A tryptophan lies at the heart of this site on a bacterial YdeI/OmpD-associated family protein, with tyrosines and charged side chains around it. The binder was a helical minibinder of 85 residues. All structures and outcomes described here were computed by prediction, and none was measured.

Target sequence: MPDFIKCALDERALMQAYLSRPAYQQNDYIGWIVRAKRPQTTEKRLLQMLEELETGGVYIKMRHPASARK

Starting binder sequence: SMLEKLKAELMGILKETYAFLQKSKMPEKDKSEVRILMMDATEAMDENDVKAIVEPLKKAIKILKGTEMAEKLKEILKEFEKLAQ

Folding the sequences together gives this model.
């Protein structure tokens, strides 16, 4: 996991929410964020992941009830 | 608007694609790439960037060749290509 993503998760207290996601979702988020060519896109994708983790039950803007926060 | 209607239809197809991948015996590398392309498509839809919507769909169709999901994506791709002209 890149340090800037780890730091963002820790700062928002979302690391447990992230680690509770299925392994494929964890890998997909990291892969998608790091493939961005511009820093603006990197930040936008990072914020989307953080928002989906904070809301819970959402993945790629789709409802994912198994990932709902408890 | 036509774009909003097509975006809503595409979101439905992407949800079906996600469910299909959950059951698929495709290599995990291929499934992961399709999921990332779906993320690219949702990002492009949020930006209303029609050309950017088309590119990930074309790539996903190639990976999903021979599946029912590829045929559904081909149908919606034609509509987005018309808007991109």

In the starting model, the binder's second helix laid Met39 against the target's Trp32, Asp28, Tyr29, Tyr59 and Ile60. Along that helix, salt bridges joined binder Arg35 to target Asp28, binder Asp40 and Glu43 to target Arg45, and binder Asp46 to target Lys61. From the first helix, Tyr18 reached the target's Tyr24 and a loop bearing Tyr59, Met62 and His64. Every mutation was made in the binder, and each variant was compared with the template, the best design up to that point.

When Arg35 was changed to Phe, predicted binding deteriorated sharply relative to the template. Arginine had rested against the target's Tyr24 and paired with Asp28, whereas the variant could not be placed reliably. Loss of the charge pair was a possible cause.

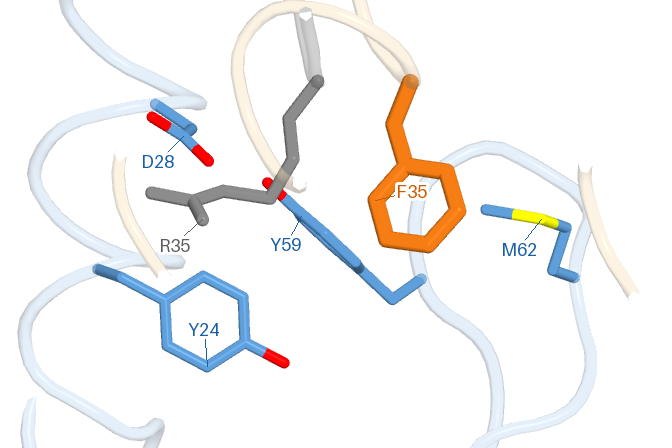
Arg35 to Phe, with the old side chain in gray, the new one in orange and target Tyr24, Asp28, Tyr59 and Met62 in blue. The close-ups each come from a single predicted structure, whose polar contacts are dashed; some don't hold up in repeat predictions, and the text doesn't count them.

The variant combining Met38 to Leu with Asp46 to Gln seemed, in the model, to bind less strongly than the template. Gln46 still leaned on target Lys61 but formed no salt bridge, and Leu38 gave up a faint touch on target Ile60 and Met62. Binder Tyr18 also lost its hydrogen bonds. Either mutation could have been responsible.

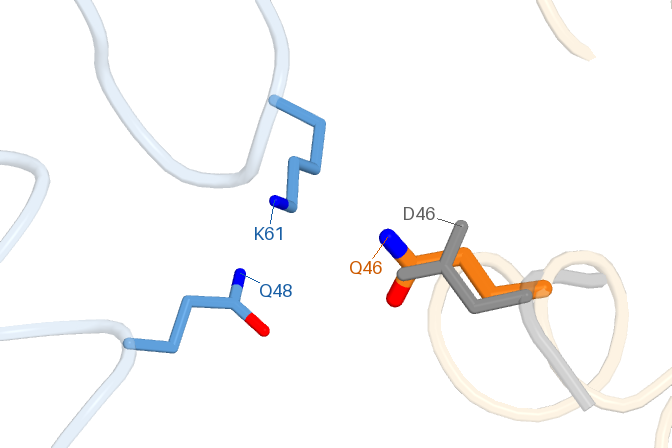
Asp46 to Gln, beside target Gln48 and Lys61.

After Leu14 to Ser and Met39 to Arg, the modelled interface was plausibly much less stable. Arg39 found a salt bridge to target Glu52 but left Asp28 and Tyr59, while Ser14 lost a marginal contact with target Met62. A charge among aromatic and aliphatic groups may have cost more than the new bridge repaid, although the two mutations were not separated.

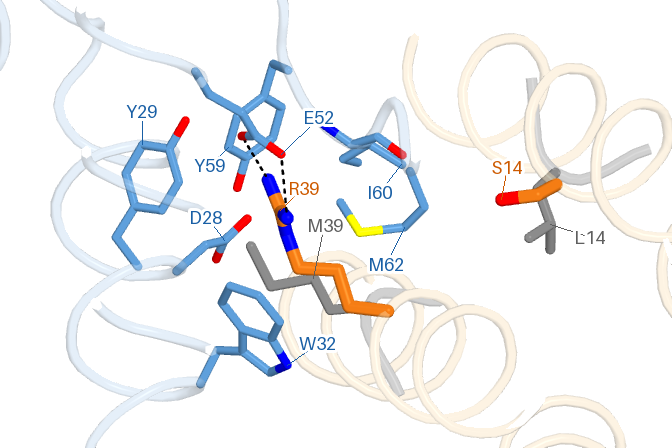
Met39 to Arg and Leu14 to Ser, with target Tyr29, Trp32, Glu52, Ile60 and Met62.

The binder bearing Ser32 to Lys and Arg35 to Tyr was predicted to underperform the template by a wide margin. Both original residues had engaged target Asp28, serine through a hydrogen bond and arginine through a salt bridge. No dependable arrangement emerged to show what their replacements did.

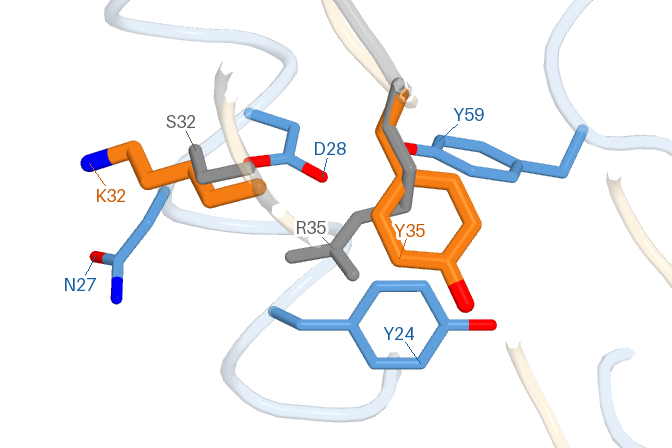
Arg35 to Tyr and Ser32 to Lys, near target Tyr24, Asn27, Asp28 and Tyr59.

With Tyr18 to Glu applied, binding was expected to be reduced. Glutamate kept the hydrogen bond to target Tyr24, but lost the one to His64 and the ring's packing against Tyr59, Met62 and His64. The bridge from binder Arg35 to target Asp28 also disappeared. A polar tip apparently replaced only part of what tyrosine supplied.

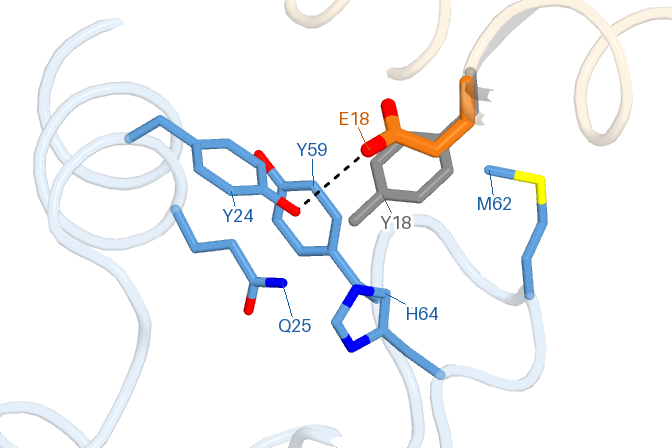
Tyr18 to Glu, with target Tyr24, Tyr59, Met62 and His64.

On changing Arg35 to Asn, computed binding fell steeply. Asparagine hydrogen-bonded to target Asp28, but the short, neutral side chain neither formed a salt bridge nor lay against target Tyr24. This suggested that the position needed charge, reach or both.

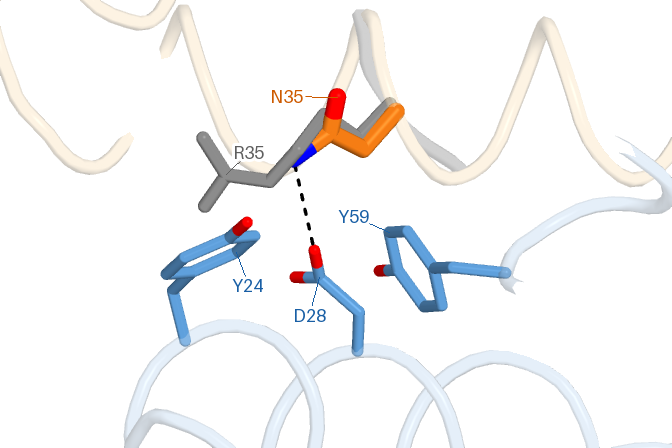
Arg35 to Asn, beside target Tyr24, Asp28 and Tyr59.

The Met39 to Val variant appeared in prediction to bind far less strongly than the template. Its position on the target was uncertain. Valine is hydrophobic but short and branched, and probably could not span the surface from target Trp32 to Tyr59 as methionine had.

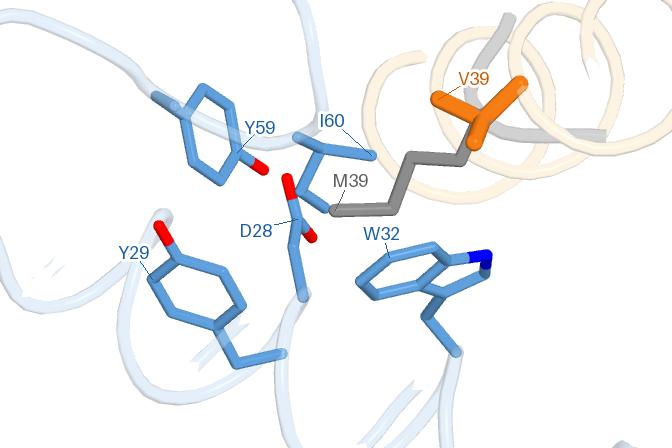
Met39 to Val, among target Asp28, Tyr29, Trp32, Tyr59 and Ile60.

The interface after Asp46 to His was modelled as less stable. Like glutamine before it, histidine stayed against target Lys61 without a salt bridge, and binder Tyr18 again lost its hydrogen bonds. Since this mutation stood alone, it gave better evidence that a negative charge suited position 46.

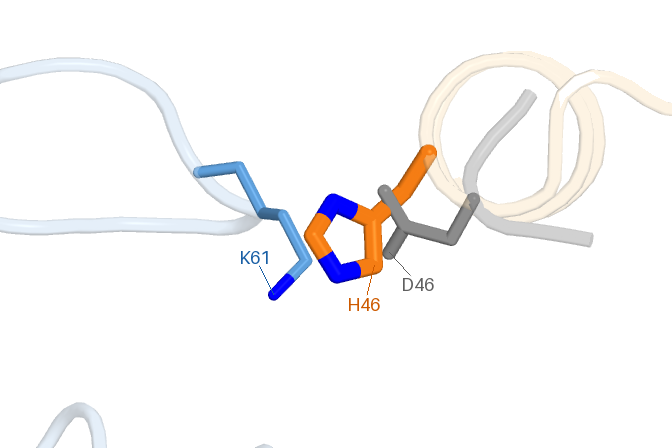
Asp46 to His, next to target Lys61.

The binder carrying Glu28 to Ser and Ile36 to Leu was predicted to perform like the template, and neither mutation was kept. Glu28 had only grazed target Tyr24. Leu36 retained isoleucine's contact with the target's own Arg35 and spread onto its Asp28 and Trp32. However, binder Ser32 lost its hydrogen bond and binder Tyr18 let go of target His64, so gains and losses may have cancelled.

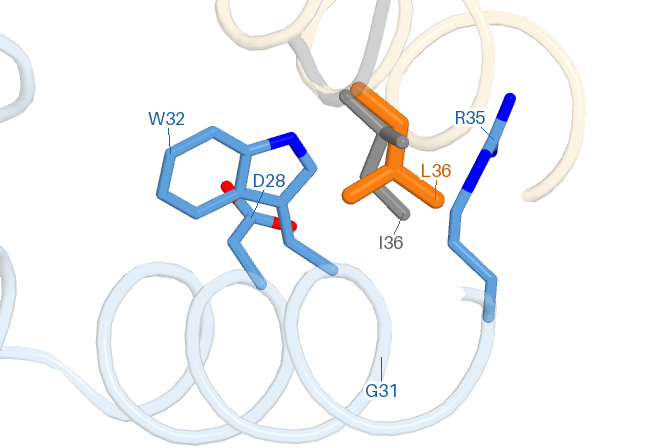
Ile36 to Leu, with target Asp28, Gly31, Trp32 and Arg35.

With Arg35 to Leu, predicted binding was greatly reduced, and the model gave no trustworthy placement. Leucine could imitate the hydrocarbon stem of arginine, but offered target Asp28 no countercharge, a deficiency shared by the earlier replacements here.

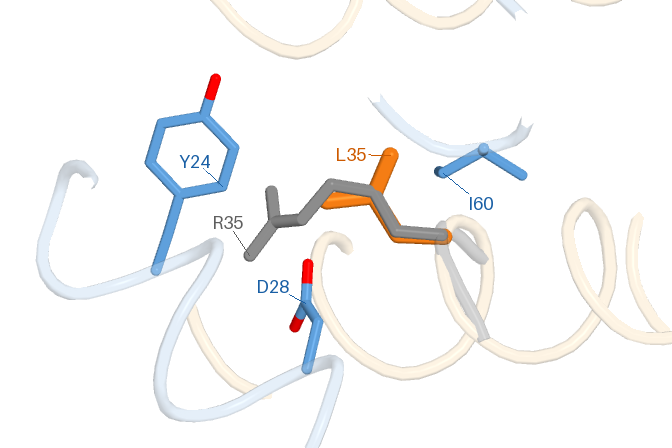
Arg35 to Leu, with the variant laid onto the template's pose beside target Tyr24, Asp28 and Ile60.

When Met39 was changed to Phe, predicted binding improved, and this variant became the template. The ring kept methionine's contacts with target Tyr29, Trp32, Tyr59 and Ile60, and dropped the one with Asp28. A large, rigid, uncharged group probably fitted this aromatic patch better than a flexible chain did.

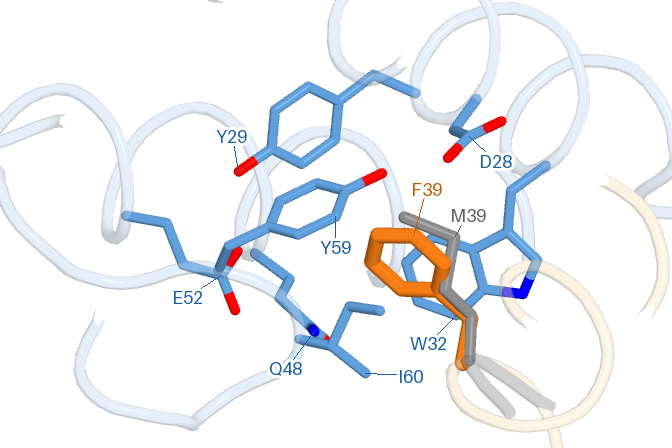
Met39 to Phe, among target Tyr29, Trp32, Tyr59 and Ile60.

The variant with Tyr18 to Ser and Ser32 to Ala seemed, by computation, to bind less strongly than the new template. Ser18 merely brushed target Met62 in place of tyrosine's packing and hydrogen bonds, and Ala32 had no hydroxyl to offer target Asp28. Both losses could have contributed.

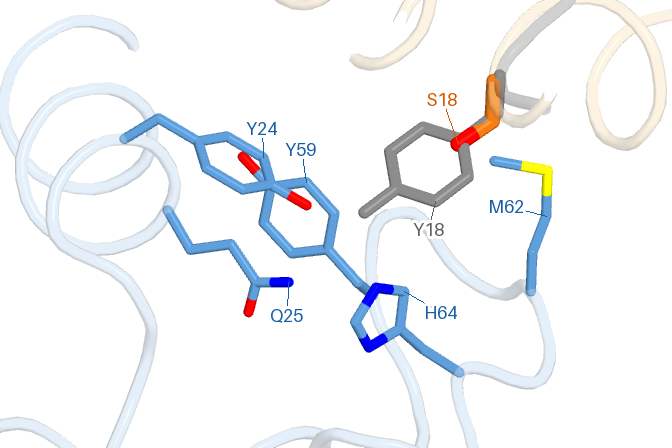
Tyr18 to Ser, with target Tyr24, Tyr59, Met62 and His64.

After Asp40 to Ser and Val54 to Ala, the predicted interface was plausibly more stable, and both mutations joined Phe39 in the template. Aspartate had bonded to target Trp32 and Arg45, which serine only skimmed, while position 54, on the third helix, made no persistent target contact in either form. Binder Ile36 gained packing against target Gly31, but the contacts did not clearly explain the improvement or assign it to either mutation.

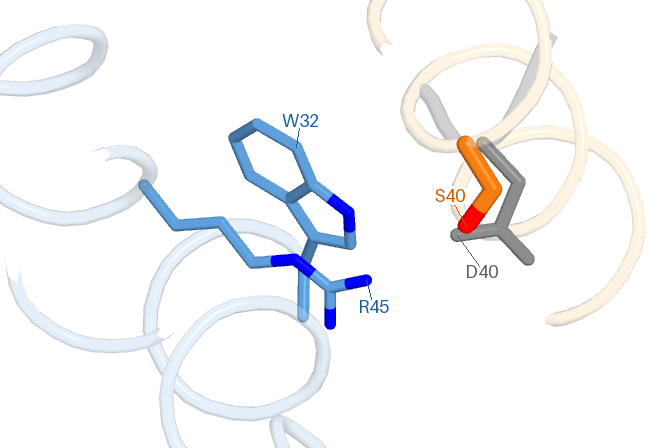
Asp40 to Ser, beside target Trp32 and Arg45.

The binder bearing Arg35 to Phe and Ser40 to Asn fell far short of the template in predicted binding. Asn40 hydrogen-bonded to target Trp32, and Phe35 preserved the packing that arginine had made in this template against target Tyr24, Asp28 and Ile60. The missing salt bridge was therefore the likeliest cause, although an effect of Asn40 could not be excluded.

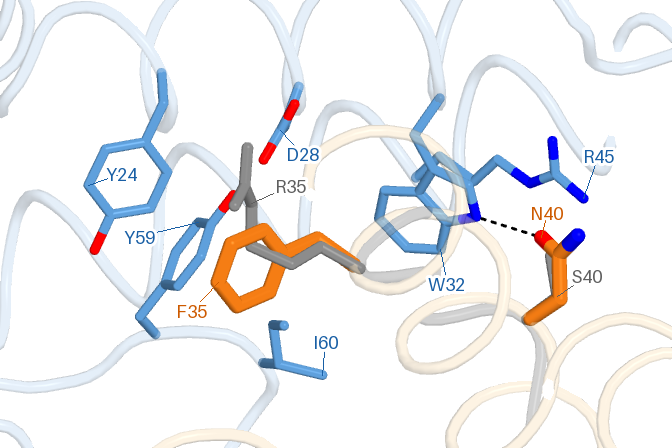
Arg35 to Phe and Ser40 to Asn, with target Tyr24, Asp28, Trp32, Arg45 and Ile60.

With Tyr18 to Val and Glu43 to Arg applied, binding was expected to be much weaker, and no reliable complex was obtained. Glu43 had lain against target Trp32 and paired with Arg45, so reversing its charge may have introduced repulsion. Removal of the tyrosine ring was an equally reasonable explanation.

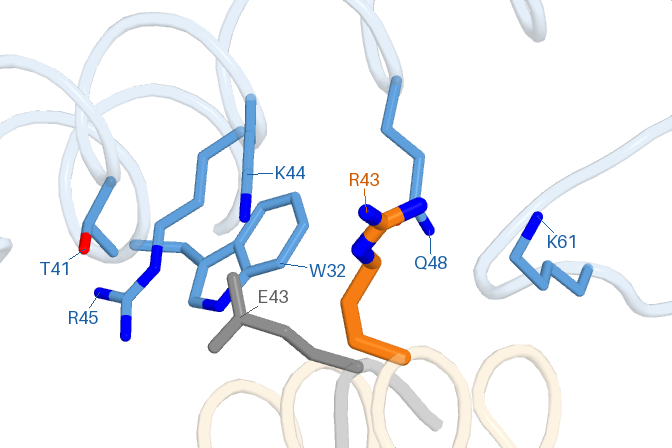
Glu43 to Arg, near target Trp32, Lys44, Arg45 and Lys61.

On changing Thr42 to Val, computed binding improved, and the mutation was carried into the template. Threonine had made only glancing contact with target Gln48, Ile60 and Lys61, whereas valine settled against Lys61. Exchanging a hydroxyl for a methyl preserves shape, and probably gave the hydrocarbon portion of that lysine a more compatible neighbor.

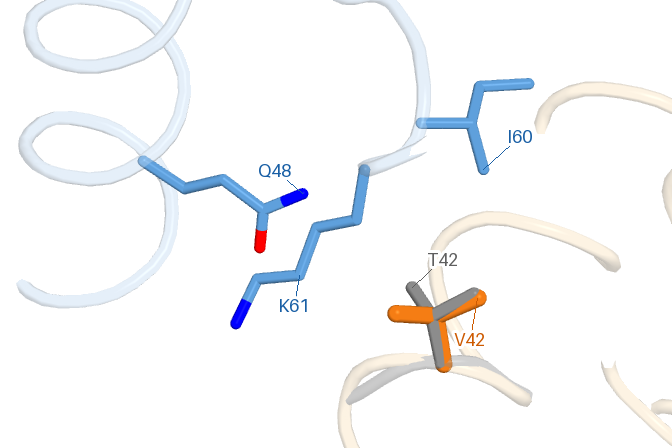
Thr42 to Val, beside target Gln48, Ile60 and Lys61.

The Tyr18 to Ile variant appeared, in the model, to bind far less strongly than the template. Of tyrosine's target partners, isoleucine retained only Met62. Binder Met11 and Leu14 also closed onto that methionine, and binder Val42 onto target Ile60, but this extra nonpolar packing apparently could not replace the ring and its hydrogen bonds.

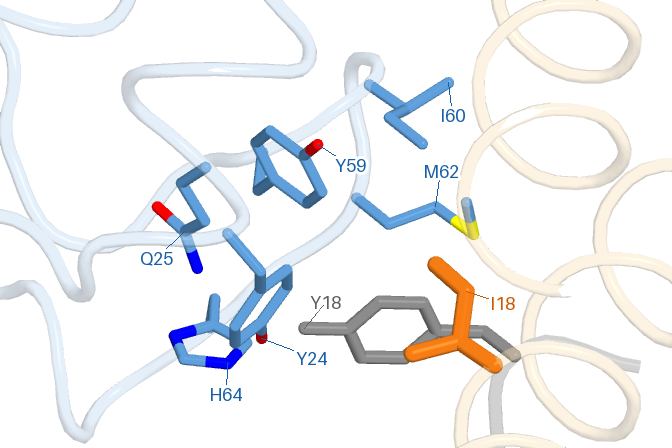
Tyr18 to Ile, with target Tyr24, Tyr59, Ile60, Met62 and His64.

The interface after Tyr18 to Asn was predicted to be much less stable. Asparagine scarcely reached target Met62 and His64, and a hydrogen bond that binder Ser40 made to target Trp32 in this template was also lost. Although able to form hydrogen bonds, asparagine was probably too short to stand in for tyrosine.

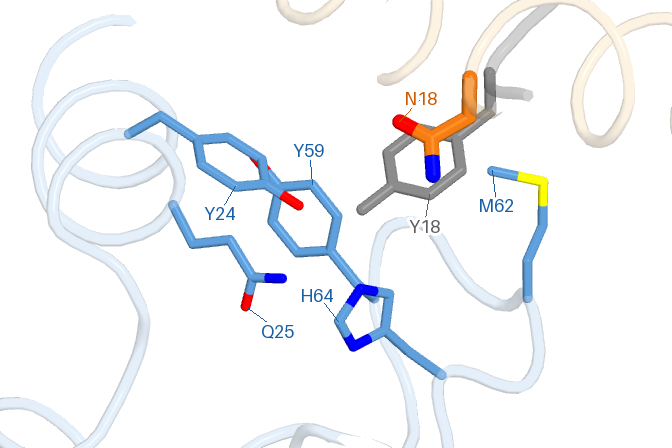
Tyr18 to Asn, near target Tyr24, Tyr59, Met62 and His64.

The best design overall combined Met39 to Phe, Asp40 to Ser, Thr42 to Val and Val54 to Ala. Its predicted binding was far better than that of the starting binder, and its interface was modelled with confidence.

Final binder sequence: SMLEKLKAELMGILKETYAFLQKSKMPEKDKSEVRILMFSAVEAMDENDVKAIAEPLKKAIKILKGTEMAEKLKEILKEFEKLAQ

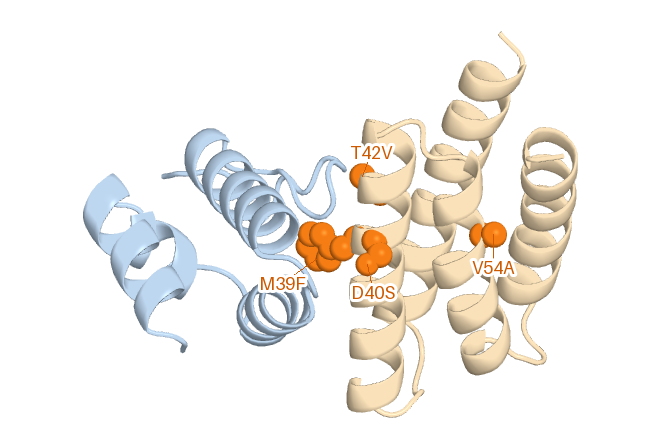
The final complex, with the target in pale blue, the binder in pale orange and the side chains that differ from the start as orange spheres.

For this target, the predictions favored an interface carried by binder positions 18, 35 and 39. Position 39 called for a large hydrophobic side chain against target Tyr29, Trp32, Tyr59 and Ile60, with phenylalanine the best of those tried. Position 35 called for arginine, which paired with target Asp28 while lying against Tyr24. At position 18, tyrosine supplied both a ring for the target's loop and hydrogen bonds to its Tyr24 and His64.

Around these, the predictions favored valine at 42 and aspartate at 46, both facing target Lys61. Support for glutamate at 43, serine at 40 and alanine at 54 was less direct, because those positions changed only alongside others. The changes to avoid were neutralizing 35 or 46, replacing the tyrosine at 18 with a nonaromatic residue, and shortening 39. A positive charge at 39 or 43 also looked unfavorable, though it was seen only in paired mutations.